Scientist: The target is KhpA, a bacterial RNA-binding protein, and the binder is an antibody Fv.

Target sequence: MKDTLLYILTHIVDHPEAIEIVEQTDNERIIYLLTVAQEDMGKVIGKQGRIIRALRDLVKLMAAKEHTYVDIVLKEDEPIAQPTS

Starting design: VH: QVQLVQSGAEVKKPGASVKVSCKAFGYTFTDSLMHWVRQAPGQGLEWVGWILLISGRTRYAQKFQGRVTMTRDTSISTAYMELSRLRSDDTAVYYCARRPTIYTGPQSIYWGQGTMVTVSS VL: DIQMTQSPSSVSASVGDRVTIACQASQSISSYLNWYQQRPGKAPQLLIYKASNLGSGVPSRFSGSGSGTDFTLTINSLQPEDFATYYCQQYYSGDITFGGGTKLEIK

Modelled complex:
């Protein structure tokens, strides 16, 4: 699942070095927190969200074969204004 | 558990090439970005480039463009950096550094032990 | 390329002291800055990523702050093992570049 998501993303984006996938697991639920470079956001979302929905559908299908629930959360945060520690 | 083991020290003459290897243990090899960073004796750190291990896609520092090639062999979990047309100012310790693209919790970067490359006449 | 300027180039301090190290970028790098620690004869190790986040296994006496062009690494209550050289590094755009380093010596 995660390797397939990463592979697709690295072929879509211009800045693969900025890709982060933070995996969170809660019982049998997996959440992938996805970060990409700001200039790649449009490529990952796609027109009318078609690309991000396709990615979610593919990963959910793979997860269903393993009896696992999965979600993808695309972080749309600006790269600026990190809270001070 | 995560370990990067680099090939041994090399002594080269000017004009030669060197190929440094970096073998990964204890992690899925292809979920990482592998950096190469060098450090001349008594000097700071200098980025050479990266290779995206899942695809083989590379980016080289402009200073090294045309002289460096980074590759990997996923079947043996090993990344390579080859530097050609060596000069005396290429004398440095060369590090591989693995940044996982997929992670849980705080980020980690894993470094090899370094490979000393000495270029002398 | 984005130049990273560290100050001071060296500092002497005592165990228990608070130490700050500055890093300045030649243009805004947002928060795309890491800090590394390098002990003598060893490979560098990640301390801080994205300006302010502690790396895995890094003690809480280390902290990072800043955004844009001005960044600070702070070590609270200096320990003997903190005796090292510290580097900042940007990954915002262009070639990845490091600061020149700050050598921390214990009195």
């Amino acid at each position: 699942m995660k390797d397939t998501l990463l592979y697709i993303l690295t072929h879509i984006v211009d800045h693969p070095e900025a890709i982060e996938i933070v995996e969170q697991t809660d019982n049998e639920r997996i959440i992938y927190l996805l970060t990409v470079a700001q200039e790649d956001m449009g490529k990952v979302i796609g027109k009318q969200g078609r690309i991000i929905r396709a990615l979610r559908d593919l990963v959910k299908l793979m997860a269903a074969k393993e009896h696992t629930y999965v979600d993808i959360v695309l972080k749309e945060d600006e790269p600026i204004a990190q809270p001070t520690s | 558990q995560v370990q990067l083991v680099q090939s041994g020290a090399e002594v080269k003459k000017p004009g030669a090439s060197v190929k440094v290897s970096c073998k990964a243990f204890g992690y899925t090899f292809t979920d990482s970005l592998m950096h190469w960073v060098r450090q001349a004796p008594g000097q700071g750190l200098e980025w050479v480039g990266w290779i995206l291990l899942i695809s083989g896609r590379t980016r080289y520092a402009q200073k090294f463009q045309g002289r460096v090639t980074m590759t990997r062999d996923t079947s043996i979990s090993t990344a390579y950096m080859e530097l050609s047309r060596l000069r005396s100012d290429d004398t440095a310790v060369y590090y591989c550094a693995r940044r996982p693209t997929i992670y849980t919790g705080p980020q980690s970067i894993y470094w090899g032990q370094g490979t000393m490359v000495t270029v002398s006449s | 390329d984005i130049q990273m300027t560290q100050s001071p180039s060296s500092v002497s301090a005592s165990v228990g002291d608070r130490v700050t190290i500055a890093c300045q970028a030649s243009q805004s790098i947002s928060s795309y800055l890491n800090w590394y620690q390098q002990r003598p004869g060893k490979a560098p190790q990640l301390l801080i990523y994205k300006a302010s986040n502690l790396g895995s296994g890094v003690p809480s006496r280390f902290s990072g702050s800043g955004s844009g062009t001005d960044f600070t690494l702070t070590i609270n209550s200096l320990q003997p093992e903190d005796f090292a050289t510290y580097y900042c590094q940007q990954y915002y755009s262009g070639d990845i570049t490091f600061g020149g380093g700050t050598k921390l010596e214990i009195k």

Where does the antibody sit?

Colleague: It covers the target's first helix, the stretch around P16 and E17, and the strand from E20 to E23, which pairs with the third heavy-chain binding loop through backbone hydrogen bonds. All structures and outcomes here are computer predictions, not measurements. Binder residues carry HC or LC for heavy or light chain, and unprefixed residues are the target's. Numbering is sequential along each chain.

Scientist: Trial 1 makes HC S55I and HC Q107L. Does it bind worse than the start, our incumbent?

Colleague: No, it is predicted to bind better, and both mutations carry forward. HC S55 only grazes H11, whereas isoleucine rests against P16, plausibly a better nonpolar match. HC L107 gives up a faint contact with E20. Elsewhere, HC R99 gains a salt bridge to E20 and HC R59 loses its bridge to E17. Neither mutation can be credited alone.

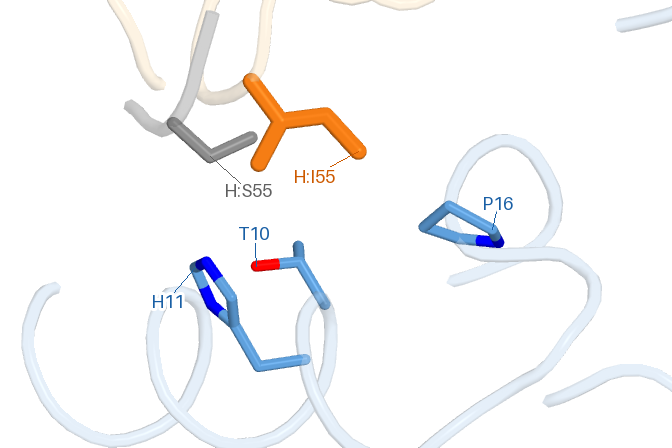
HC S55I beside target T10, H11 and P16, with the old side chain gray, the new one orange and target residues blue. The close-ups each come from a single predicted structure, whose polar contacts are dashed; the text goes by what most predictions agree on, which may be fewer bonds.

Scientist: Trial 2 combines HC Y103N, LC Y91V and LC G94Y. Is it a poorer binder than the incumbent?

Colleague: Yes, far poorer in the prediction. HC N103 keeps the backbone bonds to I21 and E23 but loses tyrosine's hydrogen bond to E20 and its packing against E20 and V22. LC V91 drops marginal contacts with the target's tail, while LC Y94 reaches H15, Q82 and P83. Backbone pairing may be insufficient without the ring.

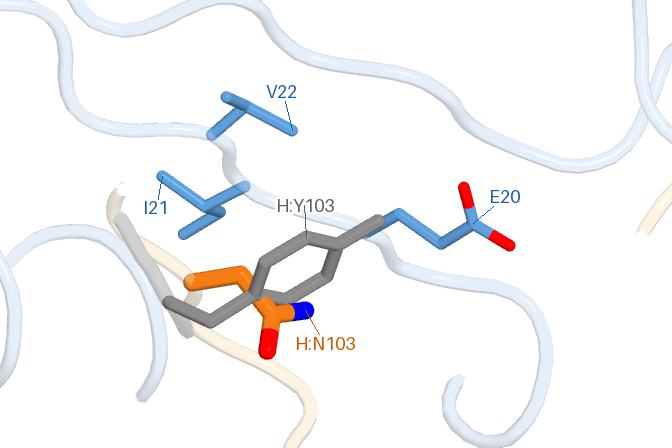
HC Y103N beside target E20, I21 and V22.

Scientist: Evaluate the effect on affinity of trial 3: HC L33D, HC W50N and HC I102Y.

Colleague: Predicted affinity falls sharply. HC L33 loses its packing on S85, and HC W50 its hold on E17 and T84. Their small polar replacements scarcely reach E17, whose charge may repel the aspartate. HC Y102 trades L6 for packing and a hydrogen bond with E23, and the antibody shifts.

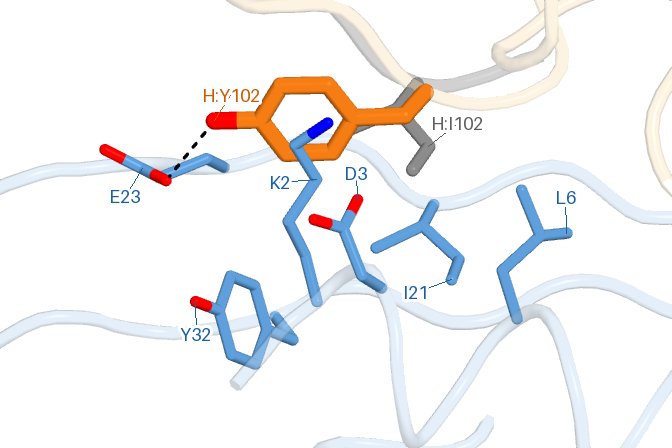
HC I102Y among target K2, L6, I21 and E23.

Scientist: Does trial 4, with HC W50K, HC I55Y and HC Y103K, do anything to binding?

Colleague: Yes, it greatly weakens modelled binding. The variant cannot be placed reliably, so its contacts are unknown. Lysines replace the rings lying against E17 and E20, which suggests that opposite charge alone may not substitute for packing, though the bulkier HC Y55 could also contribute.

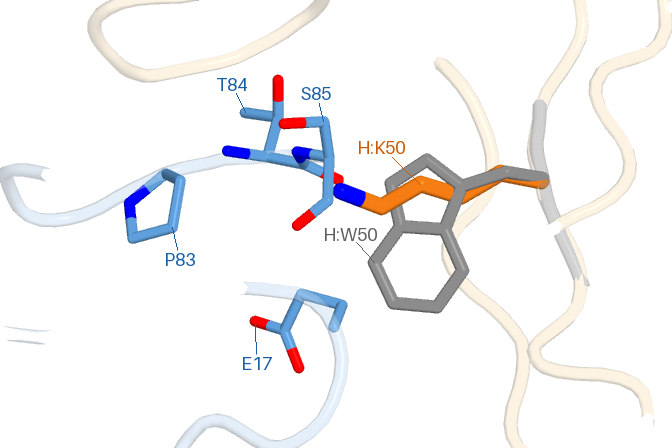
HC W50K laid onto the incumbent's pose, near target E17, P83, T84 and S85.

Scientist: Tell me whether trial 5, HC R99E with LC Y91W, loses or gains affinity.

Colleague: It is predicted to lose a great deal, and no dependable pose emerges. Reversing the charge of HC R99 would turn its salt bridge with E20 into repulsion. That is a plausible cause, but the larger ring at LC 91, where tyrosine only brushes the tail, cannot be excluded.

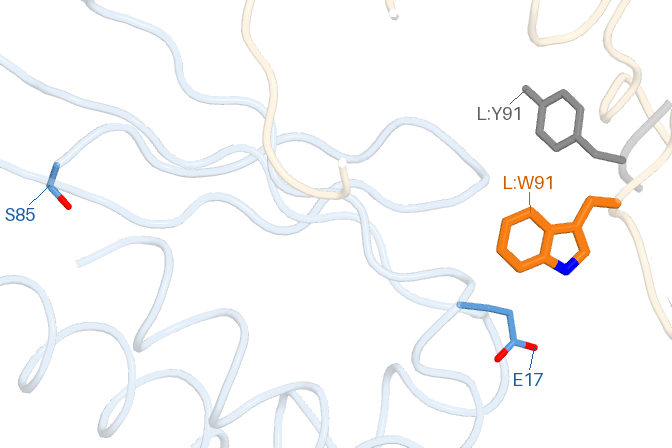
LC Y91W near target E17 and S85.

Scientist: Trial 6 pairs HC I54D with HC R59T. Does it bind worse than the incumbent?

Colleague: Yes, the prediction is far worse. HC I54 lies against L6, Y7 and T10, while aspartate hardly reaches Y7, and the pose moves. A charge probably suits this largely nonpolar helix face poorly. HC R59T removes only a glancing contact with T84.

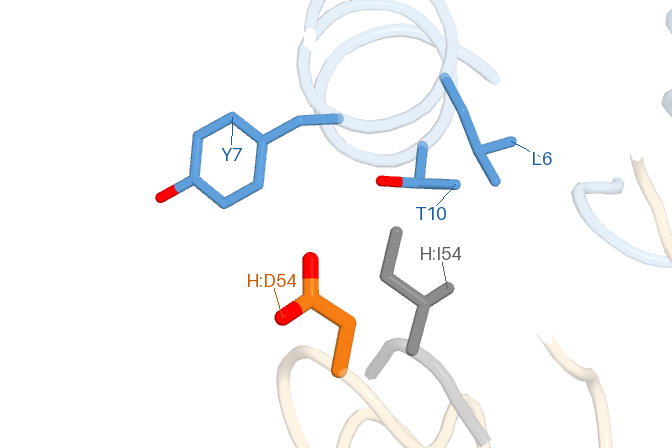
HC I54D beside target L6, Y7 and T10.

Scientist: Is trial 7, HC T101R with LC Y91W, worse at binding the target?

Colleague: Yes, it is computed to be much worse. HC R101 keeps L6 and the backbone bond to I21, but exchanges packing on I19 for a hydrogen bond to the P16 backbone. HC I54 loses L6, HC T104 loses E23, and LC W91 merely skims Q82. A long charged side chain may disturb this nonpolar patch, although its effect is not isolated.

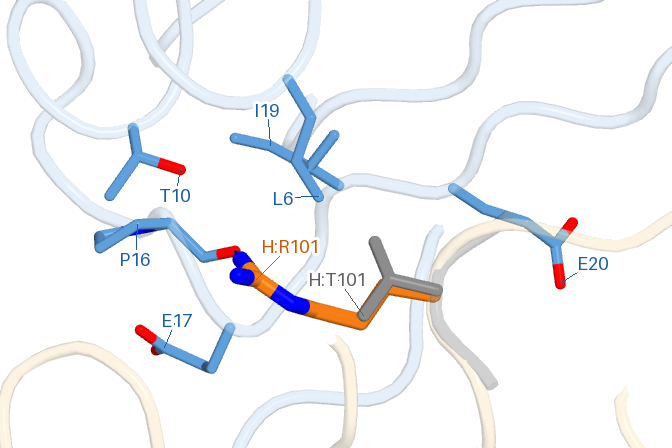
HC T101R among target L6, P16 and I19.

Scientist: How does affinity respond in trial 8 to HC W50R, HC R99N and HC Y103F?

Colleague: Expected affinity drops steeply. There is no trustworthy structure to explain it. Chemically, the mutations remove the tryptophan ring from E17, and both the arginine salt bridge and the tyrosine hydrogen bond from E20, so several losses may add up.

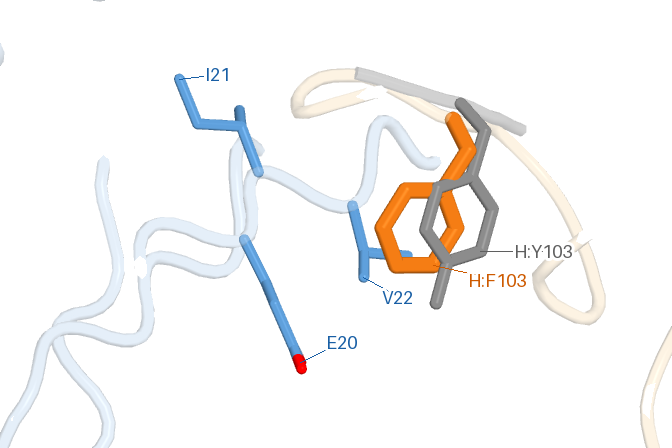
HC Y103F beside target E20, I21 and V22.

Scientist: Trial 9 makes HC T104D, HC G105P and LC Y91W. Does binding change at all?

Colleague: Yes, predicted binding is much weaker, and the placement is uncertain. HC T104 normally rests on E23, so aspartate might be repelled there, while proline could constrain the loop where glycine allows flexibility. LC Y91W again accompanies a large loss, but never appears alone.

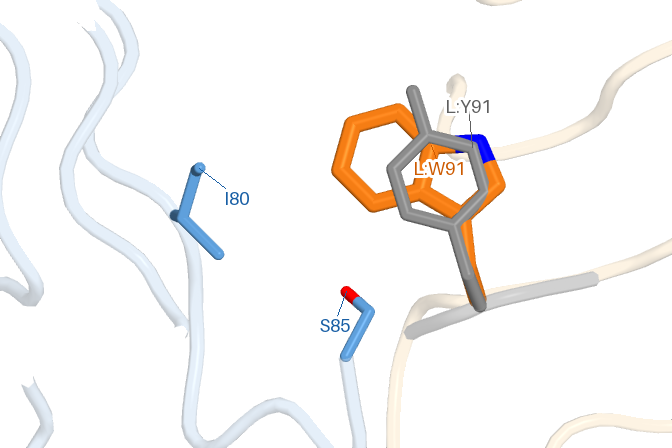
LC Y91W laid onto the incumbent's pose, near target I80 and S85.

Scientist: Does trial 10 gain or lose affinity with HC I54L, HC Y103F and LC Y32Q?

Colleague: Neither, by prediction, so the incumbent stays. Despite a shifted pose, HC L54 still covers L6 and Y7, and HC F103 retains the strand packing and backbone bonds without the hydrogen bond to E20. LC Q32 lets go of P79 and I80. The hydroxyl of HC Y103 and those tail contacts both look dispensable here.

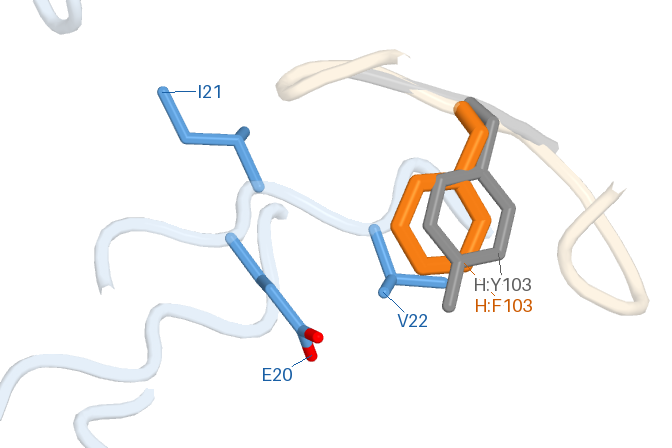
HC Y103F with target E20, I21 and V22.

Scientist: Trial 11 has HC W50R, HC R59N and LC Y32I. Is it worse than the incumbent?

Colleague: No, their predicted binding is comparable, and the incumbent remains. HC R50 loses T84 but still lies against E17, which HC N59 now also meets. LC I32 keeps only a light touch on the tail. Tryptophan is therefore not essential at HC 50. With trial 10, this points to HC R99N as the likeliest problem in trial 8.

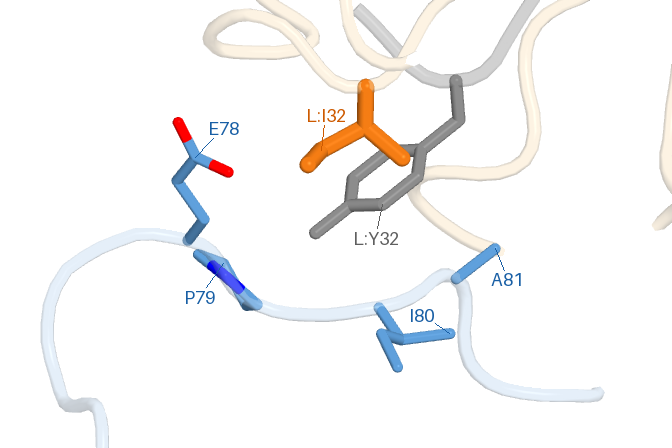
LC Y32I near target E78, P79, I80 and A81.

Scientist: Do HC D31S, HC I55S and HC Y103T make trial 12 a poorer binder?

Colleague: Yes, it is modelled as poorer. HC S31 removes a like-charge encounter with D3, but HC S55 loses P16, and HC T103 keeps only its backbone bonds. The pose also shifts. Lost packing seems to outweigh any electrostatic relief.

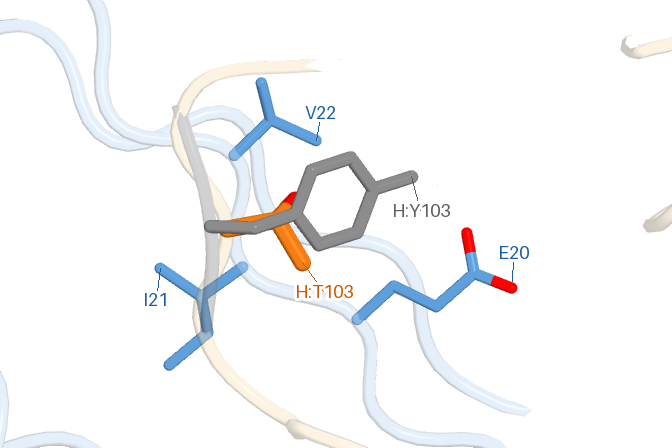
HC Y103T beside target E20, I21 and V22.

Scientist: Evaluate trial 13, HC L52Y with HC R57I.

Colleague: Computed affinity decreases greatly. HC Y52 adds L6, T10 and a hydrogen bond to the P16 backbone, but leaves E17. HC I57 stays on P16 while forfeiting arginine's salt bridge to E17 and its bond to the D14 backbone. The antibody moves, so either the added bulk or the lost polar contacts could be responsible.

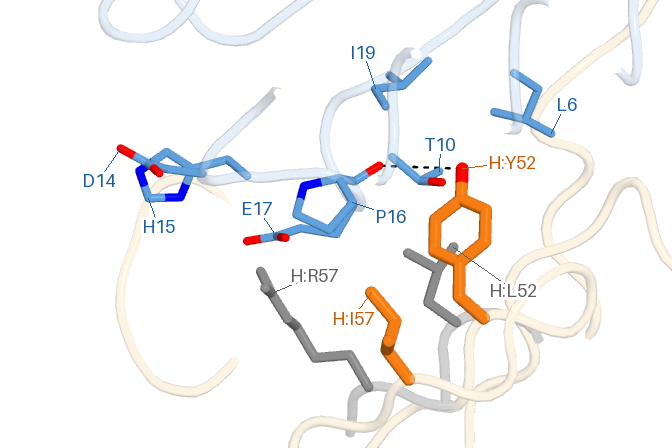
HC L52Y and HC R57I among target L6, T10, D14, P16 and E17.

Scientist: Does trial 14, with HC D31R, HC T101F and LC S31N, do anything to binding?

Colleague: Not really: it is predicted to be neutral, and the incumbent holds. HC R31 turns the repulsion with D3 into a salt bridge and touches L6, but approaches the positive K2, perhaps cancelling the benefit. In a shifted pose, HC F101 preserves threonine's contacts with L6, I19 and I21, so a large nonpolar group appears tolerable. LC N31 loses a faint contact with E78.

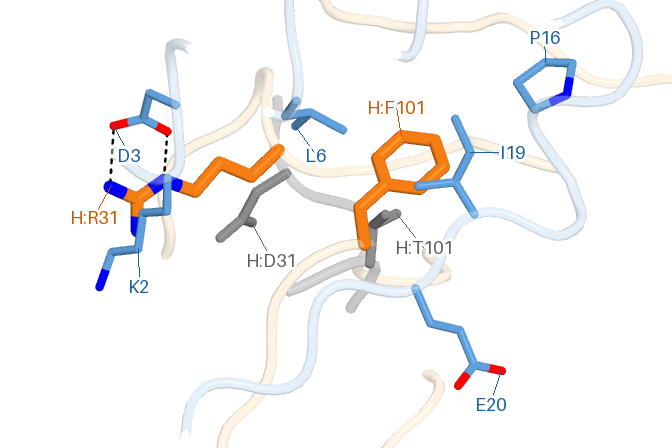
HC T101F and HC D31R among target K2, D3, L6 and I19.

Scientist: Trial 15 makes HC D31E, HC T101M and LC Y92I. Does it lose or gain affinity?

Colleague: It gains predicted affinity and becomes the incumbent. The longer HC E31 reaches L6, though it remains near the like-charged D3. HC M101 keeps L6 and the I21 backbone bond but loses I19. LC I92 releases A81, and LC Y32 loses tail contacts as the pose shifts. A closer fit around L6 may help, but the contacts do not clearly explain the gain.

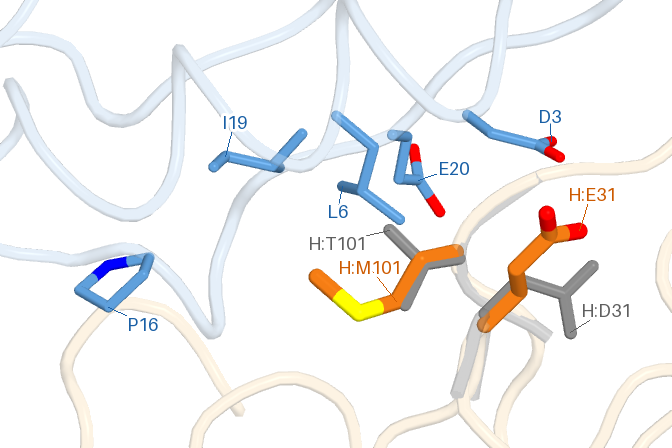
HC T101M and HC D31E among target D3, L6 and I19.

Scientist: Which design ranks best overall?

Colleague: The trial 15 variant, carrying HC D31E, HC S55I, HC T101M, HC Q107L and LC Y92I. It is predicted to bind far better than the start, with a confidently modelled interface.

Final design: VH: QVQLVQSGAEVKKPGASVKVSCKAFGYTFTESLMHWVRQAPGQGLEWVGWILLIIGRTRYAQKFQGRVTMTRDTSISTAYMELSRLRSDDTAVYYCARRPMIYTGPLSIYWGQGTMVTVSS VL: DIQMTQSPSSVSASVGDRVTIACQASQSISSYLNWYQQRPGKAPQLLIYKASNLGSGVPSRFSGSGSGTDFTLTINSLQPEDFATYYCQQYISGDITFGGGTKLEIK

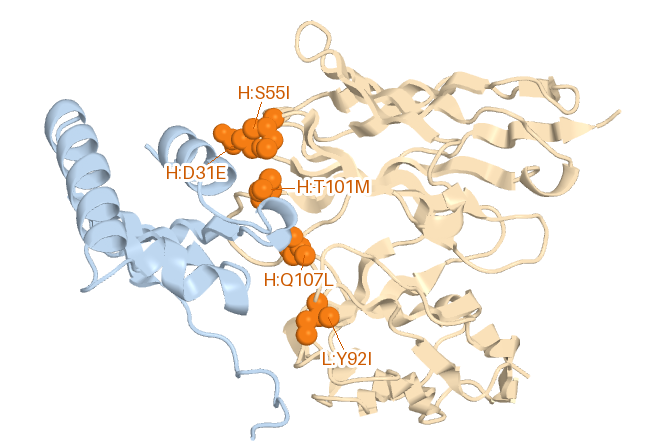
The final complex, with the target pale blue, the binder pale orange and side chains that differ from the start as orange spheres.

Scientist: What does this target want from a binder?

Colleague: The predictions favor backbone pairing of HC 101 and HC 103 with the target strand, with tyrosine or phenylalanine at HC 103 covering E20 and V22. They favor arginine at HC 99 facing E20, and nonpolar side chains at HC 52, 54, 55, 101 and 102 over L6, Y7, T10, P16 and I21. HC 50 accepts tryptophan or arginine against E17, while the tail contacts of LC 32 and LC 92 seem expendable.

They disfavor charge at HC 54 or HC 101, losing the ring at HC 103, and replacing HC R99. Variants altering HC 33, HC 52 with HC 57, HC 104 with HC 105, or LC 91 also fare badly. Because every trial combines mutations, each of these preferences remains an inference.